# Substitutions in a minibinder against a DUF493 protein

The target was a DUF493 domain-containing protein from Campylobacterales.

Target sequence: MCDSNPKQEGKVVNLNDKKLELEYPCNWDYKVIVHKECDIHDIAKCLFGEREHKVTKSKKSKGDKYRSYNVSTLVHNDDDRKEIFEQLKKDENVKMVL

Starting binder: SNSEKKYKKYSEALIKQAKEMLEGEESEYGYTINVPGFPASITLSDEMSEEEKKDLAELAKDRIDFIDSMNVPELNKFALKIILREIIRKLQ

Structure prediction before any mutation:
Amino acid sequence: MCDSNPKQEGKVVNLNDKKLELEYPCNWDYKVIVHKECDIHDIAKCLFGEREHKVTKSKKSKGDKYRSYNVSTLVHNDDDRKEIFEQLKKDENVKMVL
Amino acid sequence: SNSEKKYKKYSEALIKQAKEMLEGEESEYGYTINVPGFPASITLSDEMSEEEKKDLAELAKDRIDFIDSMNVPELNKFALKIILREIIRKLQ
Repeated sequence: MCDSNPKQEGKVVNLNDKKLELEYPCNWDYKVIVHKECDIHDIAKCLFGEREHKVTKSKKSKGDKYRSYNVSTLVHNDDDRKEIFEQLKKDENVKMVL
Repeated sequence: SNSEKKYKKYSEALIKQAKEMLEGEESEYGYTINVPGFPASITLSDEMSEEEKKDLAELAKDRIDFIDSMNVPELNKFALKIILREIIRKLQ
């Protein structure tokens, strides 16, 4: 039974309490947006080395400065998934990781 | 969408919270938004033109459609879509 709350001013739902519960290992897809002159395969090789991964193109915008790729790999736990995100984020050629 | 109707009770609060997260602390690498378990990052600089920002926004929009295919709980999909929409809005 939901309690009625007609006013929510000053109250905020805290998304930090909503955990993403994944069953590991699982395949995880990162959307990575880079400058068009970047070689995404070089970025992936530096990050993953011998670790199995897949890079696929996604749709292009009408602009010609950036390219979008899906980078996917089997992730083993939360720390693994988040560390890959952090390494992608820190690459100077990476503009967005989604 | 069906998830938006199902979570309508939360939608205003979630939108407000997402906007506050995106207007929060700036770092030397731009803005990083952390929805628990699903971080997202955007790097902005004063040197980016409006045309470059629009290009990034177009490329990011495809991610919203992809979220429905993810094997994650529906509440997480709803929250992720809100975050992505706010990232795209900030680019425009």

All structures and effects on binding here are a model's predictions, presumably sensible but never measured.

## Trial 1: alanine in place of Met48, asparagine in place of Asp62

The binder's loop residue Met48 grazed target Tyr66, and its Asp62, in helix 2, lay against target Lys59. The variant was predicted to bind worse than the parent (the best design so far, here the starting binder). It could not be placed reliably on the target, and neither substitution could be singled out.

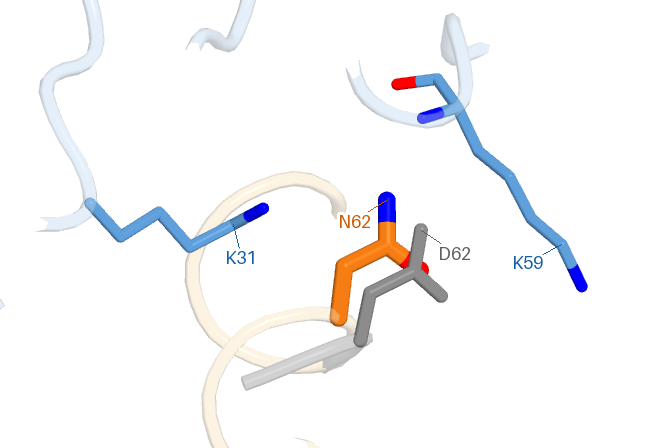
Asparagine (orange) in place of Asp62 (gray), overlaid on the parent's pose, with target Lys31 and Lys59 (blue). Only one of the repeated predictions is pictured each time, with dashes for its possible hydrogen bonds; some don't hold up in repeat predictions, and the text doesn't count them.

## Trial 2: tryptophan in place of Glu52

Glu52, in binder helix 2, touched target Tyr66 and formed a salt bridge with target Lys65. Predicted affinity decreased. No dependable pose emerged, but trading a complementary charge for a bulky ring was a plausible cause.

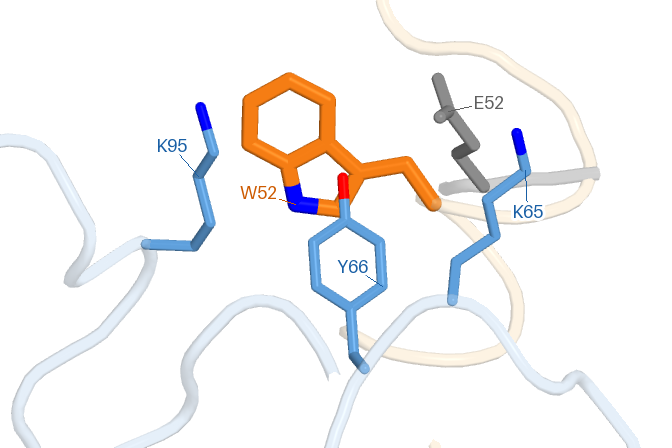
Tryptophan in place of Glu52, overlaid on the parent's pose, with target Lys65, Tyr66 and Lys95.

## Trial 3: isoleucine in place of Pro39, tyrosine in place of Asp55

Binder Pro39, in strand 2, rested on target Phe85, while binder Asp55, in helix 2, hydrogen-bonded to target Ser61. The pair was expected to reduce affinity. The binding geometry was uncertain, leaving the cause unresolved.

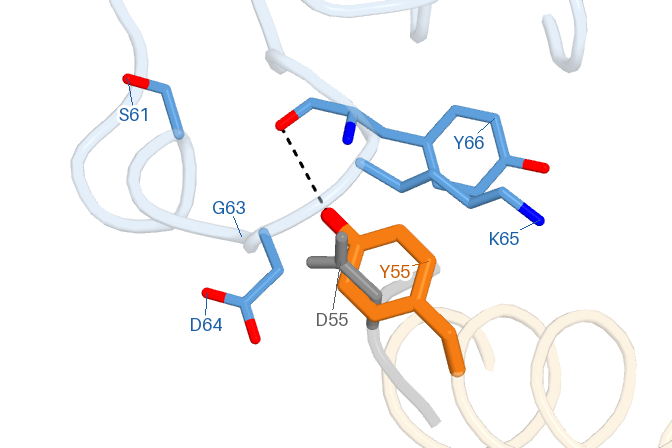
Tyrosine in place of Asp55, with target Ser61, Gly63 and Tyr66.

## Trial 4: asparagine in place of Pro36

Pro36, in a binder loop, lay against target Leu15 and Asn16. Predicted affinity increased greatly, and this variant became the parent.

The binder shifted, and Asn36 formed backbone-to-backbone hydrogen bonds with target Leu15 and Leu20, plus bonds to the target backbone from Asn16 to Lys18. Binder Gly30 also paired with target Lys11. Proline lacks an amide hydrogen and restricts the chain, so removing it probably let the loop meet this exposed backbone.

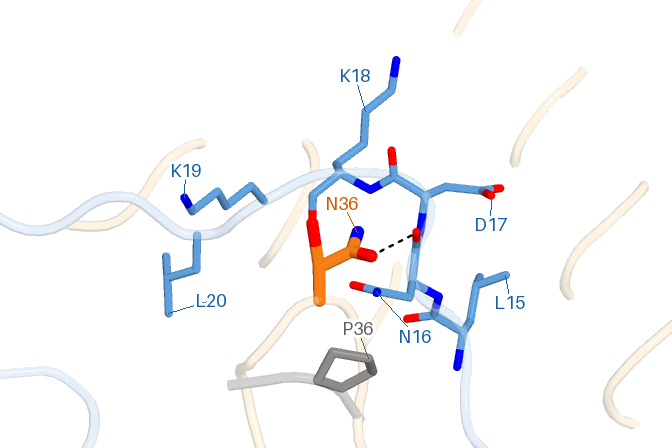
Asparagine in place of Pro36, with target Leu15 through Leu20.

## Trial 5: alanine in place of Leu14

In binder helix 1, Leu14 packed against target Leu15. The substitution was predicted to be damaging. Alanine scarcely reached that leucine, and binder Asn36 lost its backbone pairing with it, suggesting that the larger hydrophobic side chain had steadied this segment.

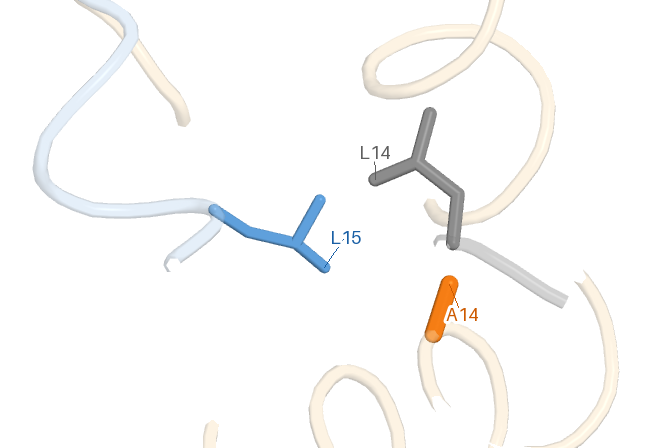
Alanine in place of Leu14, with target Leu15.

## Trial 6: glycine in place of Asp62

Binder Asp62 had no persistent target contact in this parent. The variant was predicted to bind far worse. Glycine only brushed target Lys31, and binder Asn36 lost bonds to target Leu15 and Asp17. Local contacts did not explain the drop; glycine may have destabilized helix 2, or the negative charge may have suited nearby target lysines.

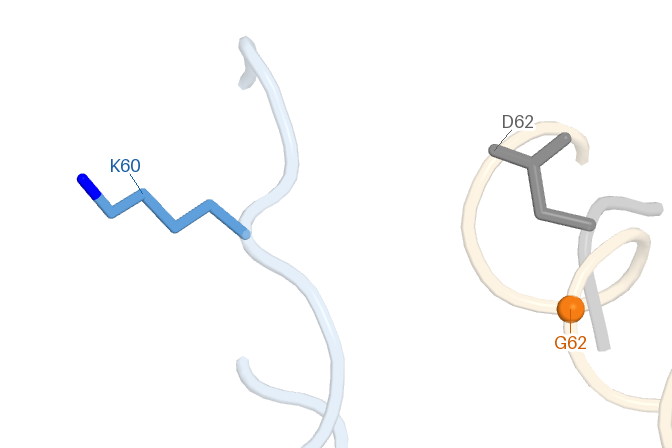
Glycine in place of Asp62, with target Lys60.

## Trial 7: alanine in place of Phe38, tryptophan in place of Asp62

Binder Phe38, in strand 2, leaned on target Trp28, while binder Asp62 still lacked a steady partner. Predicted affinity decreased sharply, and no trustworthy pose was found. Lost aromatic packing, lost charge or added bulk could each have contributed.

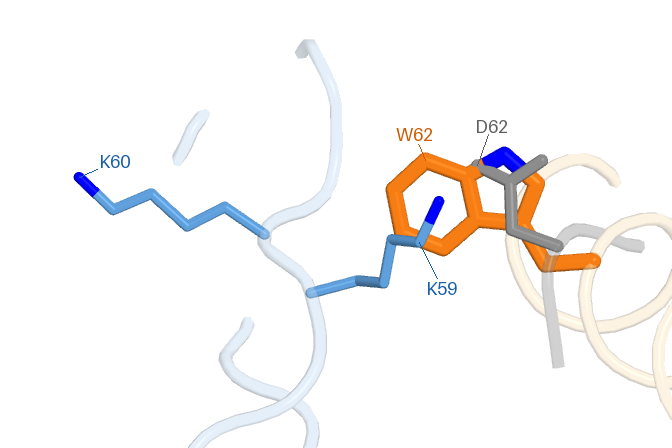
Tryptophan in place of Asp62, with target Lys59 and Lys60.

## Trial 8: valine in place of Ala40

Ala40, in binder strand 2, touched target Leu98. The variant was inferior by the score. Valine kept that contact and others appeared elsewhere, so the contacts offered no explanation.

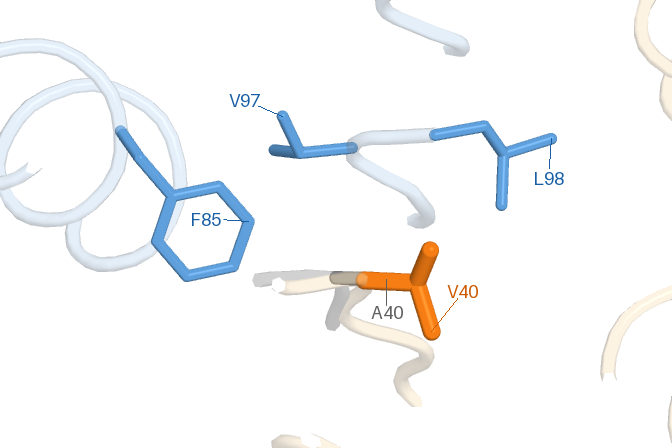
Valine in place of Ala40, with target Phe85, Val97 and Leu98.

## Trial 9: alanine in place of Arg63

Arg63, in binder helix 2, hydrogen-bonded to target Ser58 and lay against target Lys31. The variant was predicted to bind far better and became the parent.

Ala63 packed against target Met96, and binder Asp55 and Glu58 gained hydrogen bonds to the backbone of target Lys62. Removing a positive charge beside a lysine probably relieved repulsion, and the smaller side chain may have let the helix settle.

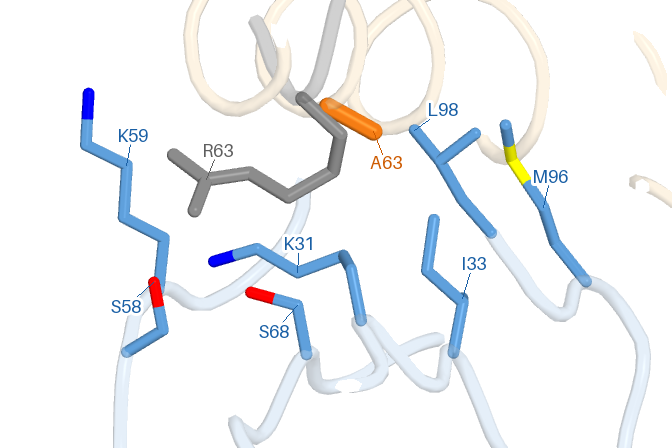
Alanine in place of Arg63, with target Lys31, Ser58 and Met96.

## Trial 10: lysine in place of Tyr29, tyrosine in place of Phe66

The binder's loop residue Tyr29 touched target Gln8, and its Phe66, in helix 2, touched target Asp29 and Lys31. Predicted affinity hardly changed, so the parent stayed. Lys29 met target Glu9, while Tyr66 kept the ring's contacts and added a hydrogen bond to target Asp29, without net benefit.

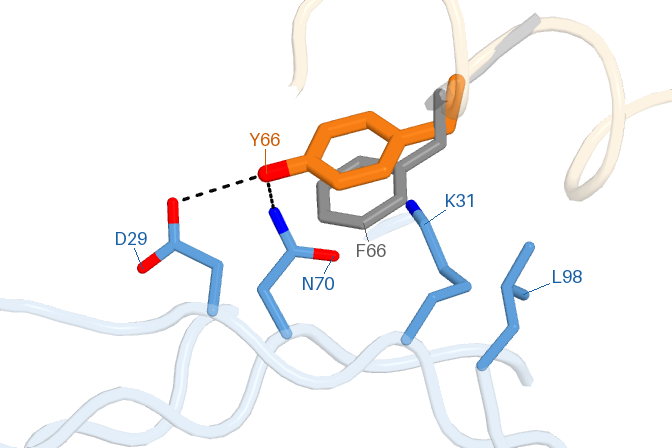
Tyrosine in place of Phe66, with target Asp29, Lys31 and Asn70.

## Trial 11: isoleucine in place of Glu52, tyrosine in place of Leu80

Binder Glu52 lay against target Lys65, and binder Leu80, in helix 3, just reached target Leu98. Together the substitutions were expected to reduce affinity greatly. Ile52 moved onto target Tyr66, Tyr80 met target Leu98, and binder Asp55 lost bonds to the target backbone. Either lost charge or added bulk may have unseated helix 2.

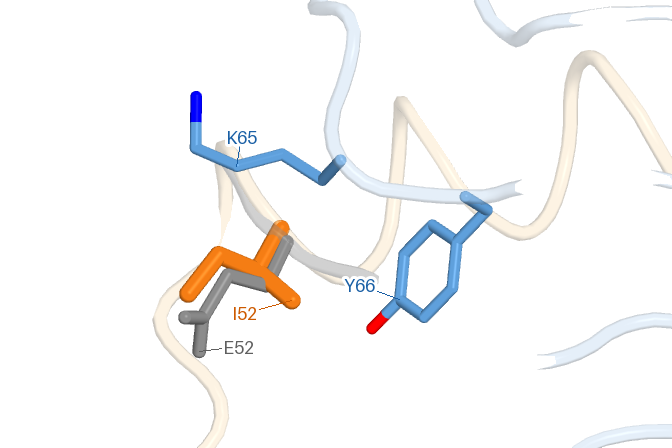
Isoleucine in place of Glu52, with target Lys65 and Tyr66.

## Trial 12: leucine in place of Tyr29

Binder Tyr29 rested on target Gln8. Leucine was predicted to be tolerated, without gain, and was not kept. It touched target Gln8 and Glu9, suggesting that this polar stretch needed no aromatic partner.

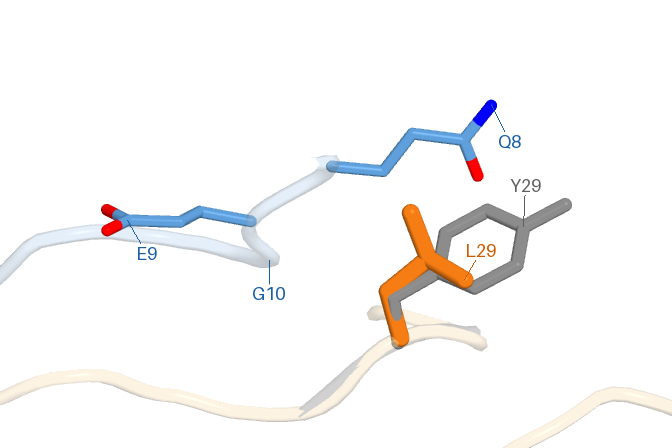
Leucine in place of Tyr29, with target Gln8, Glu9 and Gly10.

## Trial 13: glutamate in place of Phe66

The ring of binder Phe66 lay across target Asp29 and Lys31. Predicted affinity stayed level, and the parent remained. Glu66 formed a salt bridge with that lysine, perhaps offsetting lost packing, including that of binder Ala63 against target Met96.

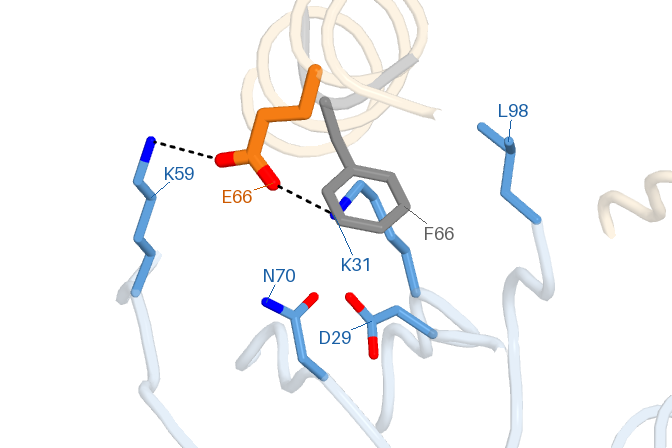
Glutamate in place of Phe66, with target Asp29 and Lys31.

## Trial 14: tyrosine in place of Asn36

Binder Asn36 bonded to the target backbone at Leu15, Asp17, Lys18 and Leu20. The variant was predicted to bind about as well and was not adopted. Tyrosine's backbone bonded to target Asn16 instead, and binder Gly37 paired with target Lys18, apparently compensating.

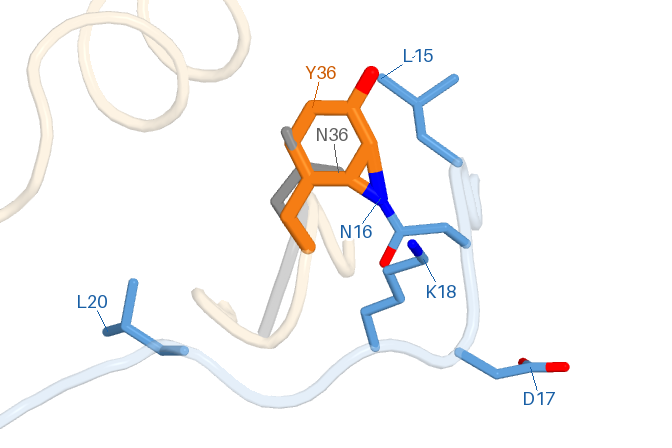
Tyrosine in place of Asn36, with target Leu15, Asn16 and Lys18.

## Trial 15: aspartate in place of Met21

Met21, in binder helix 1, contacted target Val13. The variant was comparable by the score, and the parent stood. Aspartate only skimmed target Lys11, so methionine's hydrophobic contact seemed dispensable.

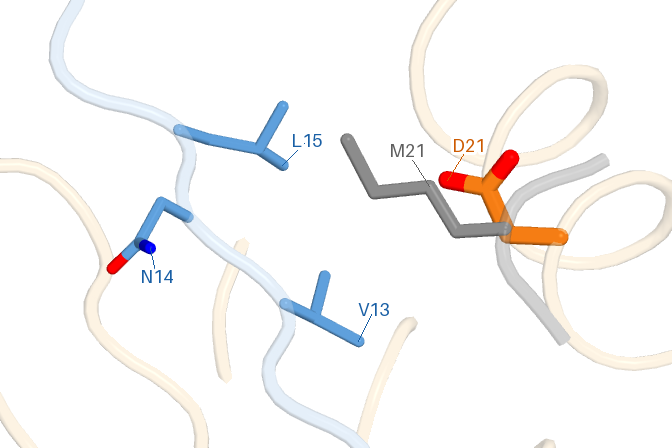
Aspartate in place of Met21, with target Val13, Asn14 and Leu15.

## Trial 16: methionine in place of Thr32, phenylalanine in place of Val72

Thr32, in binder strand 1, paired with the target backbone at Lys11 and Val13 and hydrogen-bonded to target Lys89. The binder's loop residue Val72 touched target Leu20 and Trp28. The combination was predicted to be neutral and was not retained. Met32 exchanged target Lys89 for Phe85, but the backbone pairing and position 72's contacts survived, which may explain the tolerance.

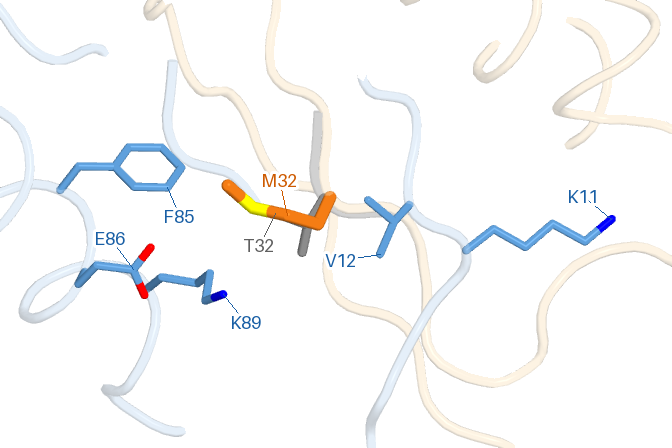
Methionine in place of Thr32, with target Lys11, Phe85 and Lys89.

## Trial 17: histidine in place of Asn36

Besides bonding to the target backbone, binder Asn36 lay against target Lys18. Predicted affinity was essentially unchanged, and asparagine stayed. Histidine preserved the pairing with target Leu15 and Leu20 and hydrogen-bonded to target Asp17. With tyrosine also tolerated, the earlier gain here probably owed more to losing proline than to adding asparagine.

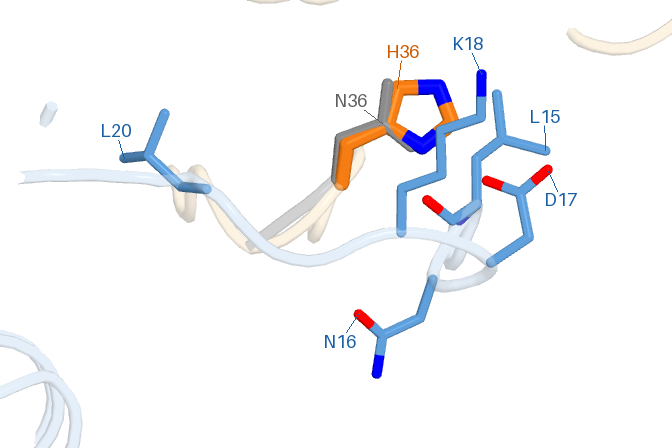
Histidine in place of Asn36, with target Leu15, Asp17 and Leu20.

## Trial 18: proline in place of Ser27, isoleucine in place of Phe38

The binder's loop residue Ser27 lightly touched target Gly10 and Lys11, and its Phe38 now only grazed target Trp28 and Leu98. The pair was expected to enhance affinity, and both were kept. Pro27 packed against target Lys11, Ile38 brushed target Leu20, and binder Thr32 gained a hydrogen bond to target Glu9. Proline may have stiffened the loop usefully, but neither substitution was tested alone.

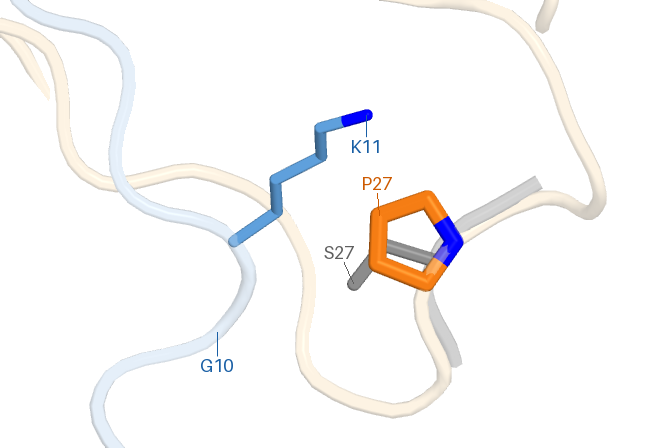
Proline in place of Ser27, with target Gly10 and Lys11.

## The final design

The best design carried Pro27, Asn36, Ile38 and Ala63. It was predicted to bind far better than the starting binder, with a confidently modelled interface.

Final binder: SNSEKKYKKYSEALIKQAKEMLEGEEPEYGYTINVNGIPASITLSDEMSEEEKKDLAELAKDAIDFIDSMNVPELNKFALKIILREIIRKLQ

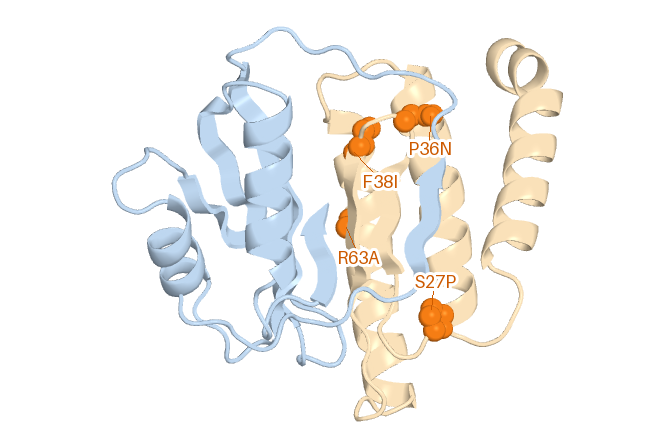
The final complex, with the target pale blue, the binder pale orange and the substituted side chains as orange spheres.

## What this target wants from a binder

The predictions favored backbone pairing along target Lys11 to Leu15, supplied by binder positions 30, 32, 34 and 36. Position 36 accepted asparagine, histidine or tyrosine, whereas proline was disfavored. Nearby, leucine was preferred to alanine at binder position 14, and Pro27 and Ile38 were favored as a pair.

Binder Ser41 and Thr43 paired with the target strand at Val97 and Lys95. Facing target Leu98 and Met96, small side chains were favored: alanine over valine at binder position 40, and over arginine at 63, where positive charge beside target Lys31 seemed best avoided.

Along the lysine-rich target stretch from Lys59 to Lys65, the predictions favored keeping the binder's acidic Glu52, Asp55 and Asp62, although Asp55 was never changed alone. Tryptophan at 52 and glycine at 62 were each disfavored. Binder positions 21, 29 and 66 were more permissive, and a new salt bridge at 66 did not by itself raise predicted affinity.